# A nanobody against an ArsR/SmtB family regulator

Our starting nanobody lays its CDR3 loop across the strands of the target, an ArsR/SmtB family metalloregulator from Actinomycetes, while CDR1 reaches the target's C-terminal tail.

Target: MAMDRLCVSADIAAGVSPAAALFHSLGDETRLRIVQRLSRGEARVVDLTTELGLAQSTVSKHLACLRGCGLVDYRAEGRQSFYALTRPELMDLLASAEHLLAATGHDVTLRPAGEMR

Starting design: EVQLLESGGGLVQAGDSLRLSCAASGRTYYDYSMGWFRQAPGKEREFVAAISLSDGSTYYADSVKGRFTISRDNAKNTVYLQMNSLKPEDTAIYYCAALFQSHRHFVRDEKFYYYWGQGTQVTVSS

Computed backbone of the complex, before any changes:
Amino acid sequence: MAMDRLCVSADIAAGVSPAAALFHSLGDETRLRIVQRLSRGEARVVDLTTELGLAQSTVSKHLACLRGCGLVDYRAEGRQSFYALTRPELMDLLASAEHLLAATGHDVTLRPAGEMR
Amino acid sequence: EVQLLESGGGLVQAGDSLRLSCAASGRTYYDYSMGWFRQAPGKEREFVAAISLSDGSTYYADSVKGRFTISRDNAKNTVYLQMNSLKPEDTAIYYCAALFQSHRHFVRDEKFYYYWGQGTQVTVSS
Repeated sequence: MAMDRLCVSADIAAGVSPAAALFHSLGDETRLRIVQRLSRGEARVVDLTTELGLAQSTVSKHLACLRGCGLVDYRAEGRQSFYALTRPELMDLLASAEHLLAATGHDVTLRPAGEMR
Repeated sequence: EVQLLESGGGLVQAGDSLRLSCAASGRTYYDYSMGWFRQAPGKEREFVAAISLSDGSTYYADSVKGRFTISRDNAKNTVYLQMNSLKPEDTAIYYCAALFQSHRHFVRDEKFYYYWGQGTQVTVSS
């Protein structure tokens, strides 16, 4: 039941604050790279550090932020913790972002090319 | 979003077989797993079986291994649970559920299943 407060979103004023917090949590290049990798499947912290070239403390900090925002969670198996995205809505959001970026002249891939199911 | 509808529950005698079906409707661009959970009276809901719709990998609770088989029919977007050698302790409400993406270390944990059916009752009398 720990709530991660590493994202600064908790201090944003009322109104559209939850939306601002969501976009704030996704508006970090390192966190987007972690989300992008997790969109391909679960990963341990060591998998993320190795594949993304990041320090463990950096990965752990960003995972804590994403978890505090409800976008990732983990499961312990033995001594390992495996992280995964928890919300299919996030994939729809990333797809919409790709479409918007393409419409403004940017070819950016935020999630792996998926097969139509 | 995905909607799930279970069918095939009923009352049977110990030793009998029963086949549950879970029809999924809706479409996504994402891989996911489908699974079965059950809840006996007075007990917490527990994992029974799951199958990955991306690669067909299957997973079973120890209590049902060798007796239950999970399978899929991609043409009908339907998952089946064949339950053989049923015992009174298999009596429960059986729920179909879908896990976002094919996360092998998460398939046994109900908190990672986002879509759920209404449940179907299976009663096994001695």

Numbering is sequential along each chain, without an antibody scheme. The binder's Phe106 lies against target Glu42, Tyr74, Arg75 and Phe82 through Ala84. Nearby, binder His103 and His105 hydrogen-bond to target Glu42.

Every structure and outcome here comes from prediction, with nothing measured in a lab. Each round mutates the best design so far and is compared with it.

## CDR3 and the tail contacts

Round 1 tries Q101W and D109L, and computed binding goes down sharply. Binder Gln101 had hydrogen-bonded to the backbone of target Ser39, and binder Asp109 had formed a salt bridge with target Arg75. Both polar side chains give way to hydrophobic ones, but no reliable pose emerges to show which matters.

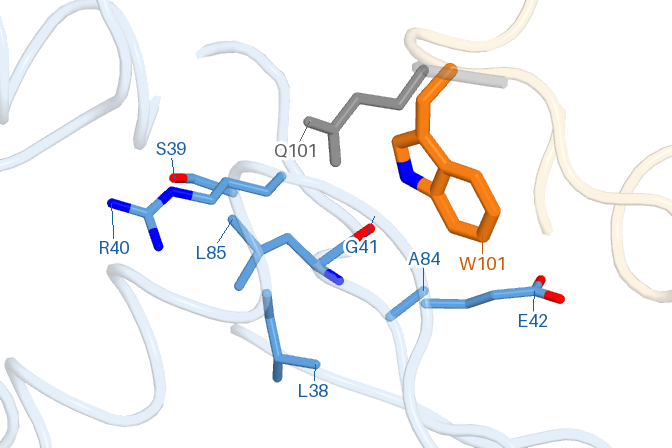
Q101W overlaid on the earlier pose near target Ser39 and Leu85, with the old side chain gray, the new one orange and the target blue. Each close-up shows one of several predicted models, with close polar atoms joined by dashes; the text follows the consensus of the predictions, so the two can differ.

Round 2 combines S102R, Y113H and Y114K, and ranks worse. Of these binder positions, only Tyr114 had steady contacts, with target Arg87 and Pro88. The variant's placement is too uncertain to explain the decline.

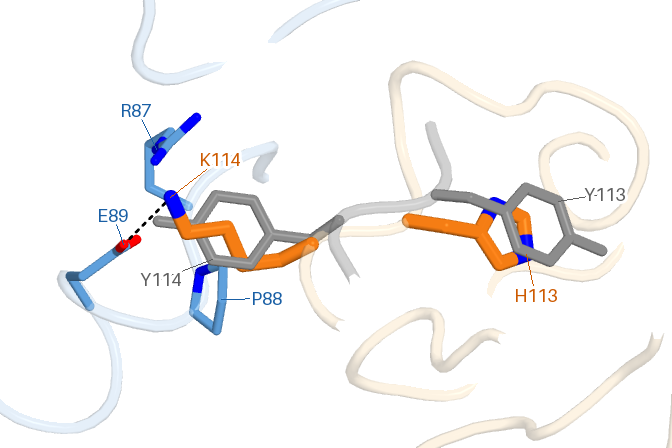
Y114K and Y113H near target Arg87, Pro88 and Glu89.

Round 3, R27Y with D31V, gives a poorer predicted binder. Binder Arg27 had rested against target Met116 and Arg117, hydrogen-bonding to the latter's backbone, while Asp31 had no regular partner. Losing that hold on the tail may hurt, though the new pose is uncertain.

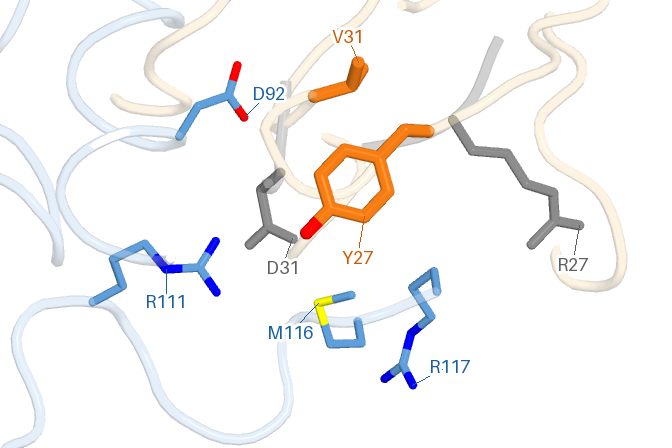
R27Y and D31V near target Met116 and Arg117.

Round 4 brings S102R, H103A and Y114K, and the modelled interface improves. The pose shifts. Binder Arg102 pairs backbone to backbone with target Glu42, and Ala103 only grazes a surface its histidine predecessor lay against. Binder Lys114 keeps the contact with target Pro88 and adds a salt bridge to Asp92, while binder Gln101 switches its hydrogen bond to the backbone of target Leu85.

Round 2 shared two of these mutations, so the difference lies in adding H103A, omitting Y113H, or both. We carry all three of this round's mutations forward.

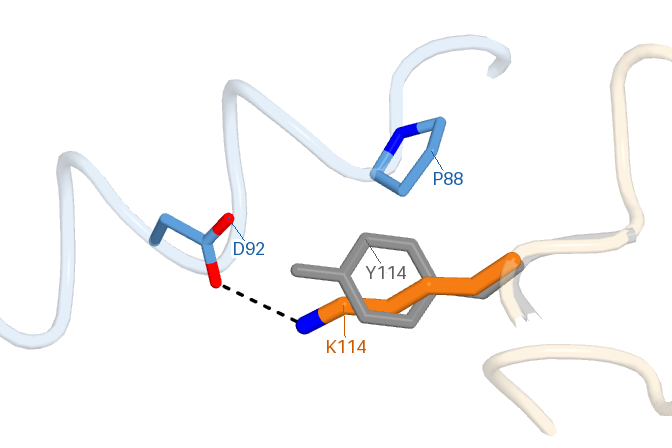
Y114K beside target Pro88 and Asp92, with the old binder overlaid on the new pose.

## The strand surface and its borders

Round 5, with Y29N, L53N and Q101W, is computed to be unfavorable. Binder residue 29 leaves target Gly114 and Glu115, and residue 53 has no lasting contact either way. Binder Trp101 touches a broad patch including target Leu85, Pro88 and Met91, but gives up the hydrogen bond to Leu85. Together with round 1, this suggests that bulk is a poor substitute for glutamine's polar amide.

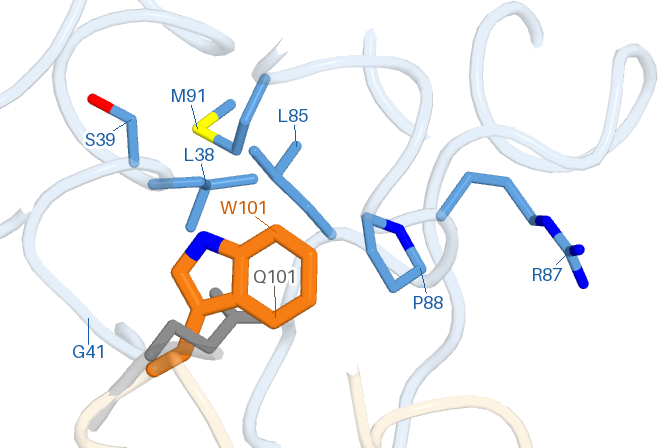
Q101W among target Ser39, Leu85, Pro88 and Met91.

In round 6, T28Q and F106Q rank far worse. Binder Thr28 had only brushed target Arg117, whereas Phe106 had spread across the strands. No dependable pose results, but trading that flat, nonpolar ring for a flexible amide is the likelier cause.

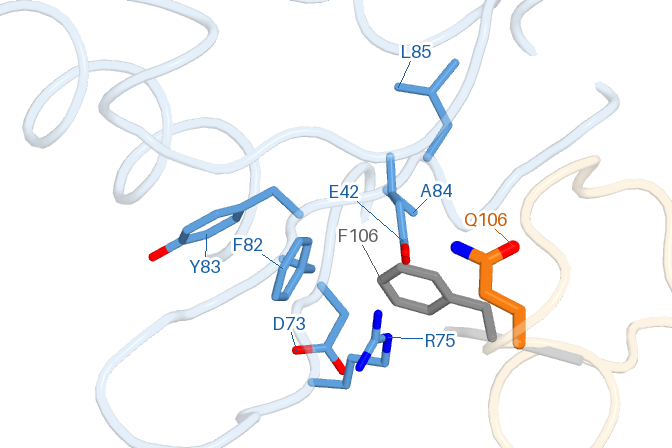
F106Q near target Arg75, Phe82, Tyr83 and Ala84.

Round 7 makes Y29N, D31I and F112I, and computed binding goes up sharply. Removing binder Asp31 takes a negative charge away from target Glu115, plausibly easing repulsion. Binder Asn29 and Ile112 touch the target more lightly than the rings they replace. Elsewhere, binder Arg102 adds a backbone hydrogen bond with target Arg40 and Phe106 reaches target Thr86, while Phe100 loses its contacts. The credit cannot be divided, and all three mutations stay.

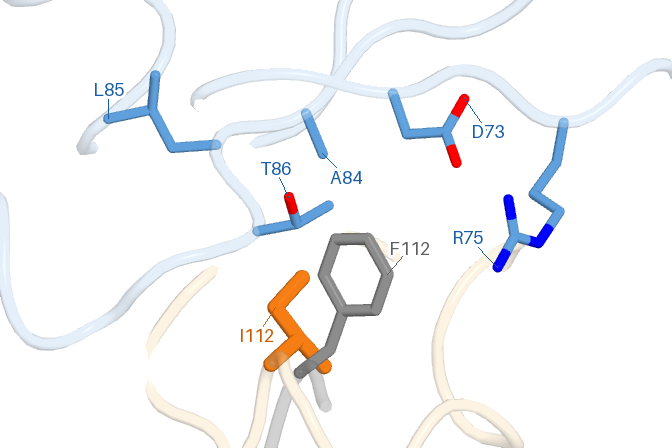
F112I beside target Ala84, Leu85 and Thr86.

With I31L, R102H and F106N in round 8, the modelled interface deteriorates badly, leaving no trustworthy pose. Binder Ile31 had no steady partner, and Arg102 had bonded through its backbone, which histidine could in principle also do. Suspicion therefore falls on replacing the Phe106 ring with a small polar group.

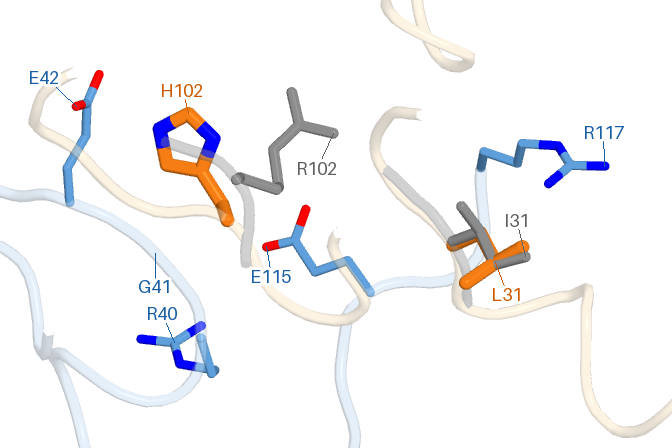
R102H and I31L overlaid on the earlier pose, near target Arg40, Glu42, Glu115 and Arg117.

## CDR1 and the target's tail

Round 9 tries T28V, Y30N and I112L, and the ranking is essentially unchanged. Binder residue 28 remains free, Asn30 replaces packing on target Gly114 with a hydrogen bond to its backbone, and Leu112 settles against target Thr86. Binder Arg102 loses its bond to target Arg40, so gains and losses may cancel. We keep the round 7 design.

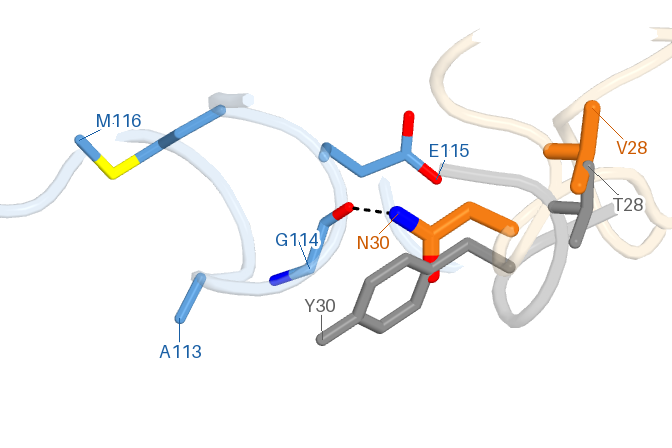
Y30N and T28V beside target Ala113 through Met116.

Round 10, N29Y with I31N and R102S, ranks worse. Binder Tyr29 regains target Gly114 and Glu115, while residue 31 still lacks a partner. Binder Ser102 keeps the backbone bond to target Glu42 but loses Arg40, and binder Arg104 loses its own backbone bond to Glu42. Arginine at 102 may help by holding the loop's shape.

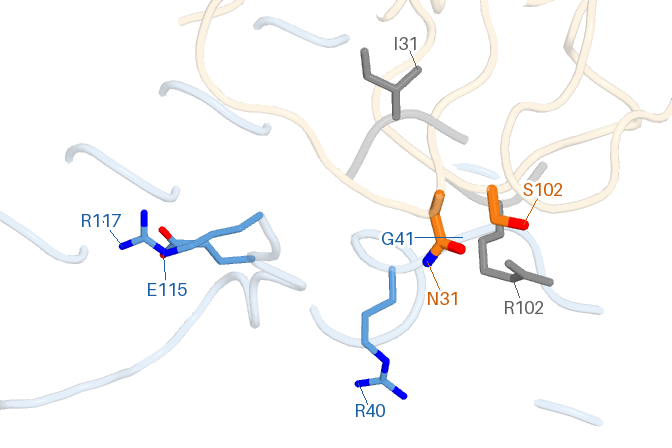
R102S and I31N near target Arg40, Gly41, Glu115 and Arg117.

Round 11 introduces T28W, Y30W and I31D, and yields a poorer predicted binder. None of the new residues holds a contact, and binder residue 30 loses target Gly114. Binder Phe100 regains target Pro88 and Met91, apparently without compensating. Restoring a negative charge at 31 could contribute, though the contacts do not establish that.

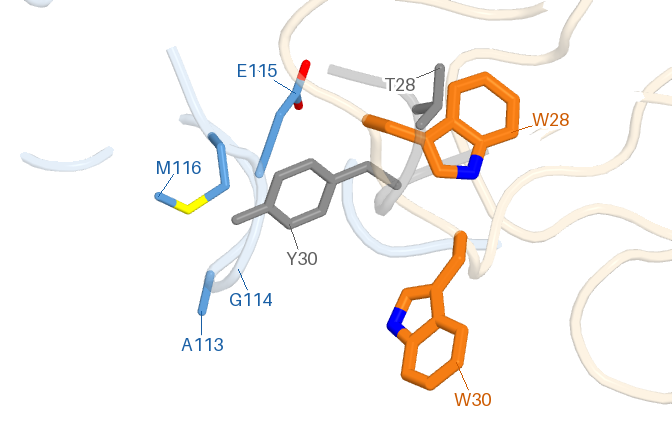
Y30W and T28W beside target Ala113 through Met116.

## CDR3 across the strands and helix

In round 12, N29M and F106Y send computed binding far down. Binder Asn29 had only skimmed target Glu115, while Phe106 was closely surrounded by the strands. Tyrosine adds just a hydroxyl, which may find neither room nor a partner there, but without a reliable pose this remains an inference.

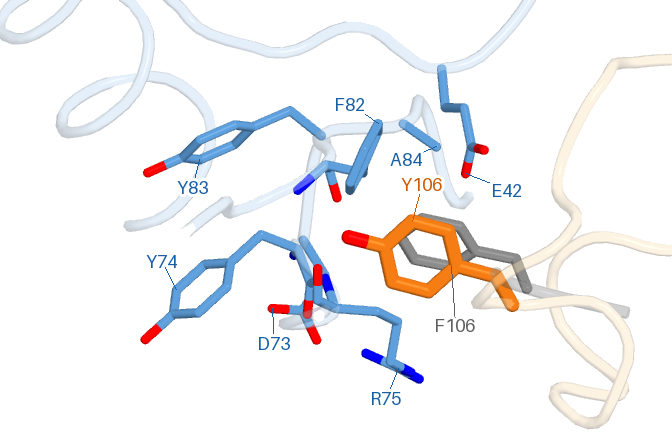
F106Y overlaid on the earlier pose, among target Tyr74, Arg75, Phe82 and Ala84.

Round 13 pairs F100I with D109L and is computed to be favorable. Binder Ile100 meets target Met91, a natural hydrophobic partner, where phenylalanine had no steady contact. Binder Leu109 trades the salt bridge with target Arg75 for packing on Thr86, and binder Gln101 also reaches Met91. D109L was part of round 1's decline, so its companions and surroundings seem to matter. Both mutations are carried forward.

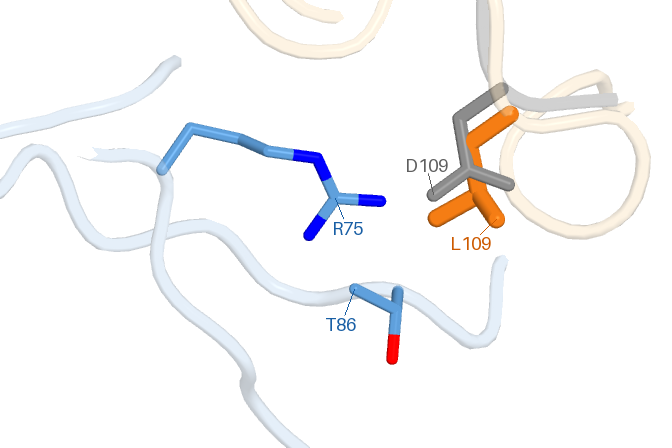
D109L near target Arg75 and Thr86.

Round 14 restores three starting residues through I31D, I112F and K114Y, and ranks much worse. The binder's isoleucines had made only light contacts, while Lys114 supplied the salt bridge to target Asp92. Tyrosine cannot replace that charge, though the uncertain pose leaves all three mutations suspect.

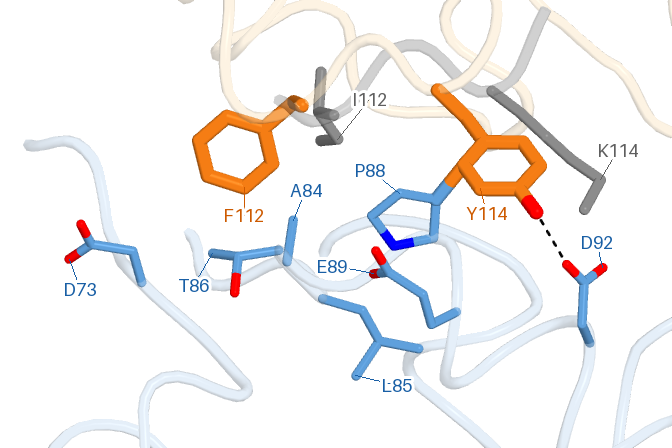
I112F and K114Y near target Thr86, Pro88 and Asp92.

Round 15 tests F106L and Y113F, and the modelled interface deteriorates greatly. Binder residue 113 grazes target Pro88 as before. Binder Leu106 stays on the strands but no longer reaches target Asp73 or Thr86, and binder Arg104 and His105 lose their polar links to target Glu77. Hydrophobicity alone seems insufficient at 106, where the ring may also position its neighbors.

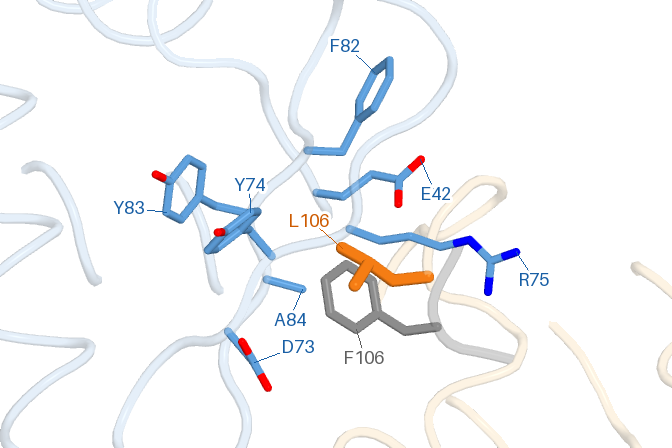
F106L among target Asp73, Tyr74, Arg75, Phe82 and Ala84.

## What this target wants

The best design overall comes from round 13. It ranks far better than the start and has a confidently predicted interface, carrying Y29N, D31I, F100I, S102R, H103A, D109L, F112I and Y114K.

Final design: EVQLLESGGGLVQAGDSLRLSCAASGRTNYIYSMGWFRQAPGKEREFVAAISLSDGSTYYADSVKGRFTISRDNAKNTVYLQMNSLKPEDTAIYYCAALIQRARHFVRLEKIYKYWGQGTQVTVSS

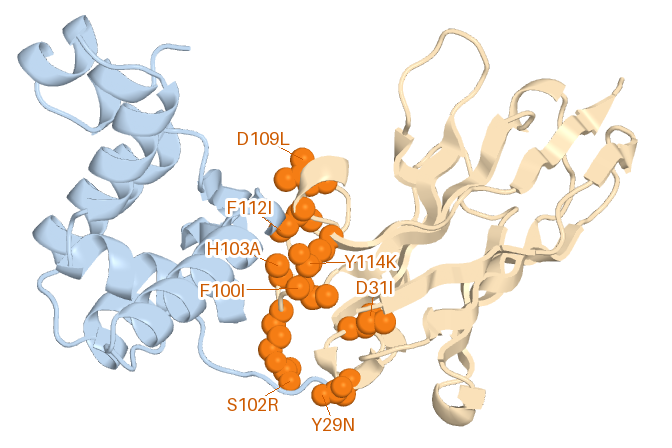
The final complex, with the target pale blue, the binder pale orange and the side chains changed from the start as orange spheres.

The predictions favor a binder centered on CDR3, with phenylalanine at 106 covering the target's strands. Every variant replacing it ranks far worse, although each also carries another mutation. Just before it, binder Arg102, Arg104 and His105 form a polar network with target Arg40, Glu42 and Glu77, with a small alanine at 103.

Around that core, the predictions favor glutamine at binder position 101 for the target's Leu85 backbone, and lysine at 114 for target Asp92. Aliphatic side chains suit binder positions 100 and 109, facing target Met91 and Thr86, and also 112. CDR1's contacts with the tail vary more between designs.

The predictions argue for avoiding tryptophan at 101, an acidic residue at 31 near target Glu115, and even conservative substitutes for the binder's Phe106.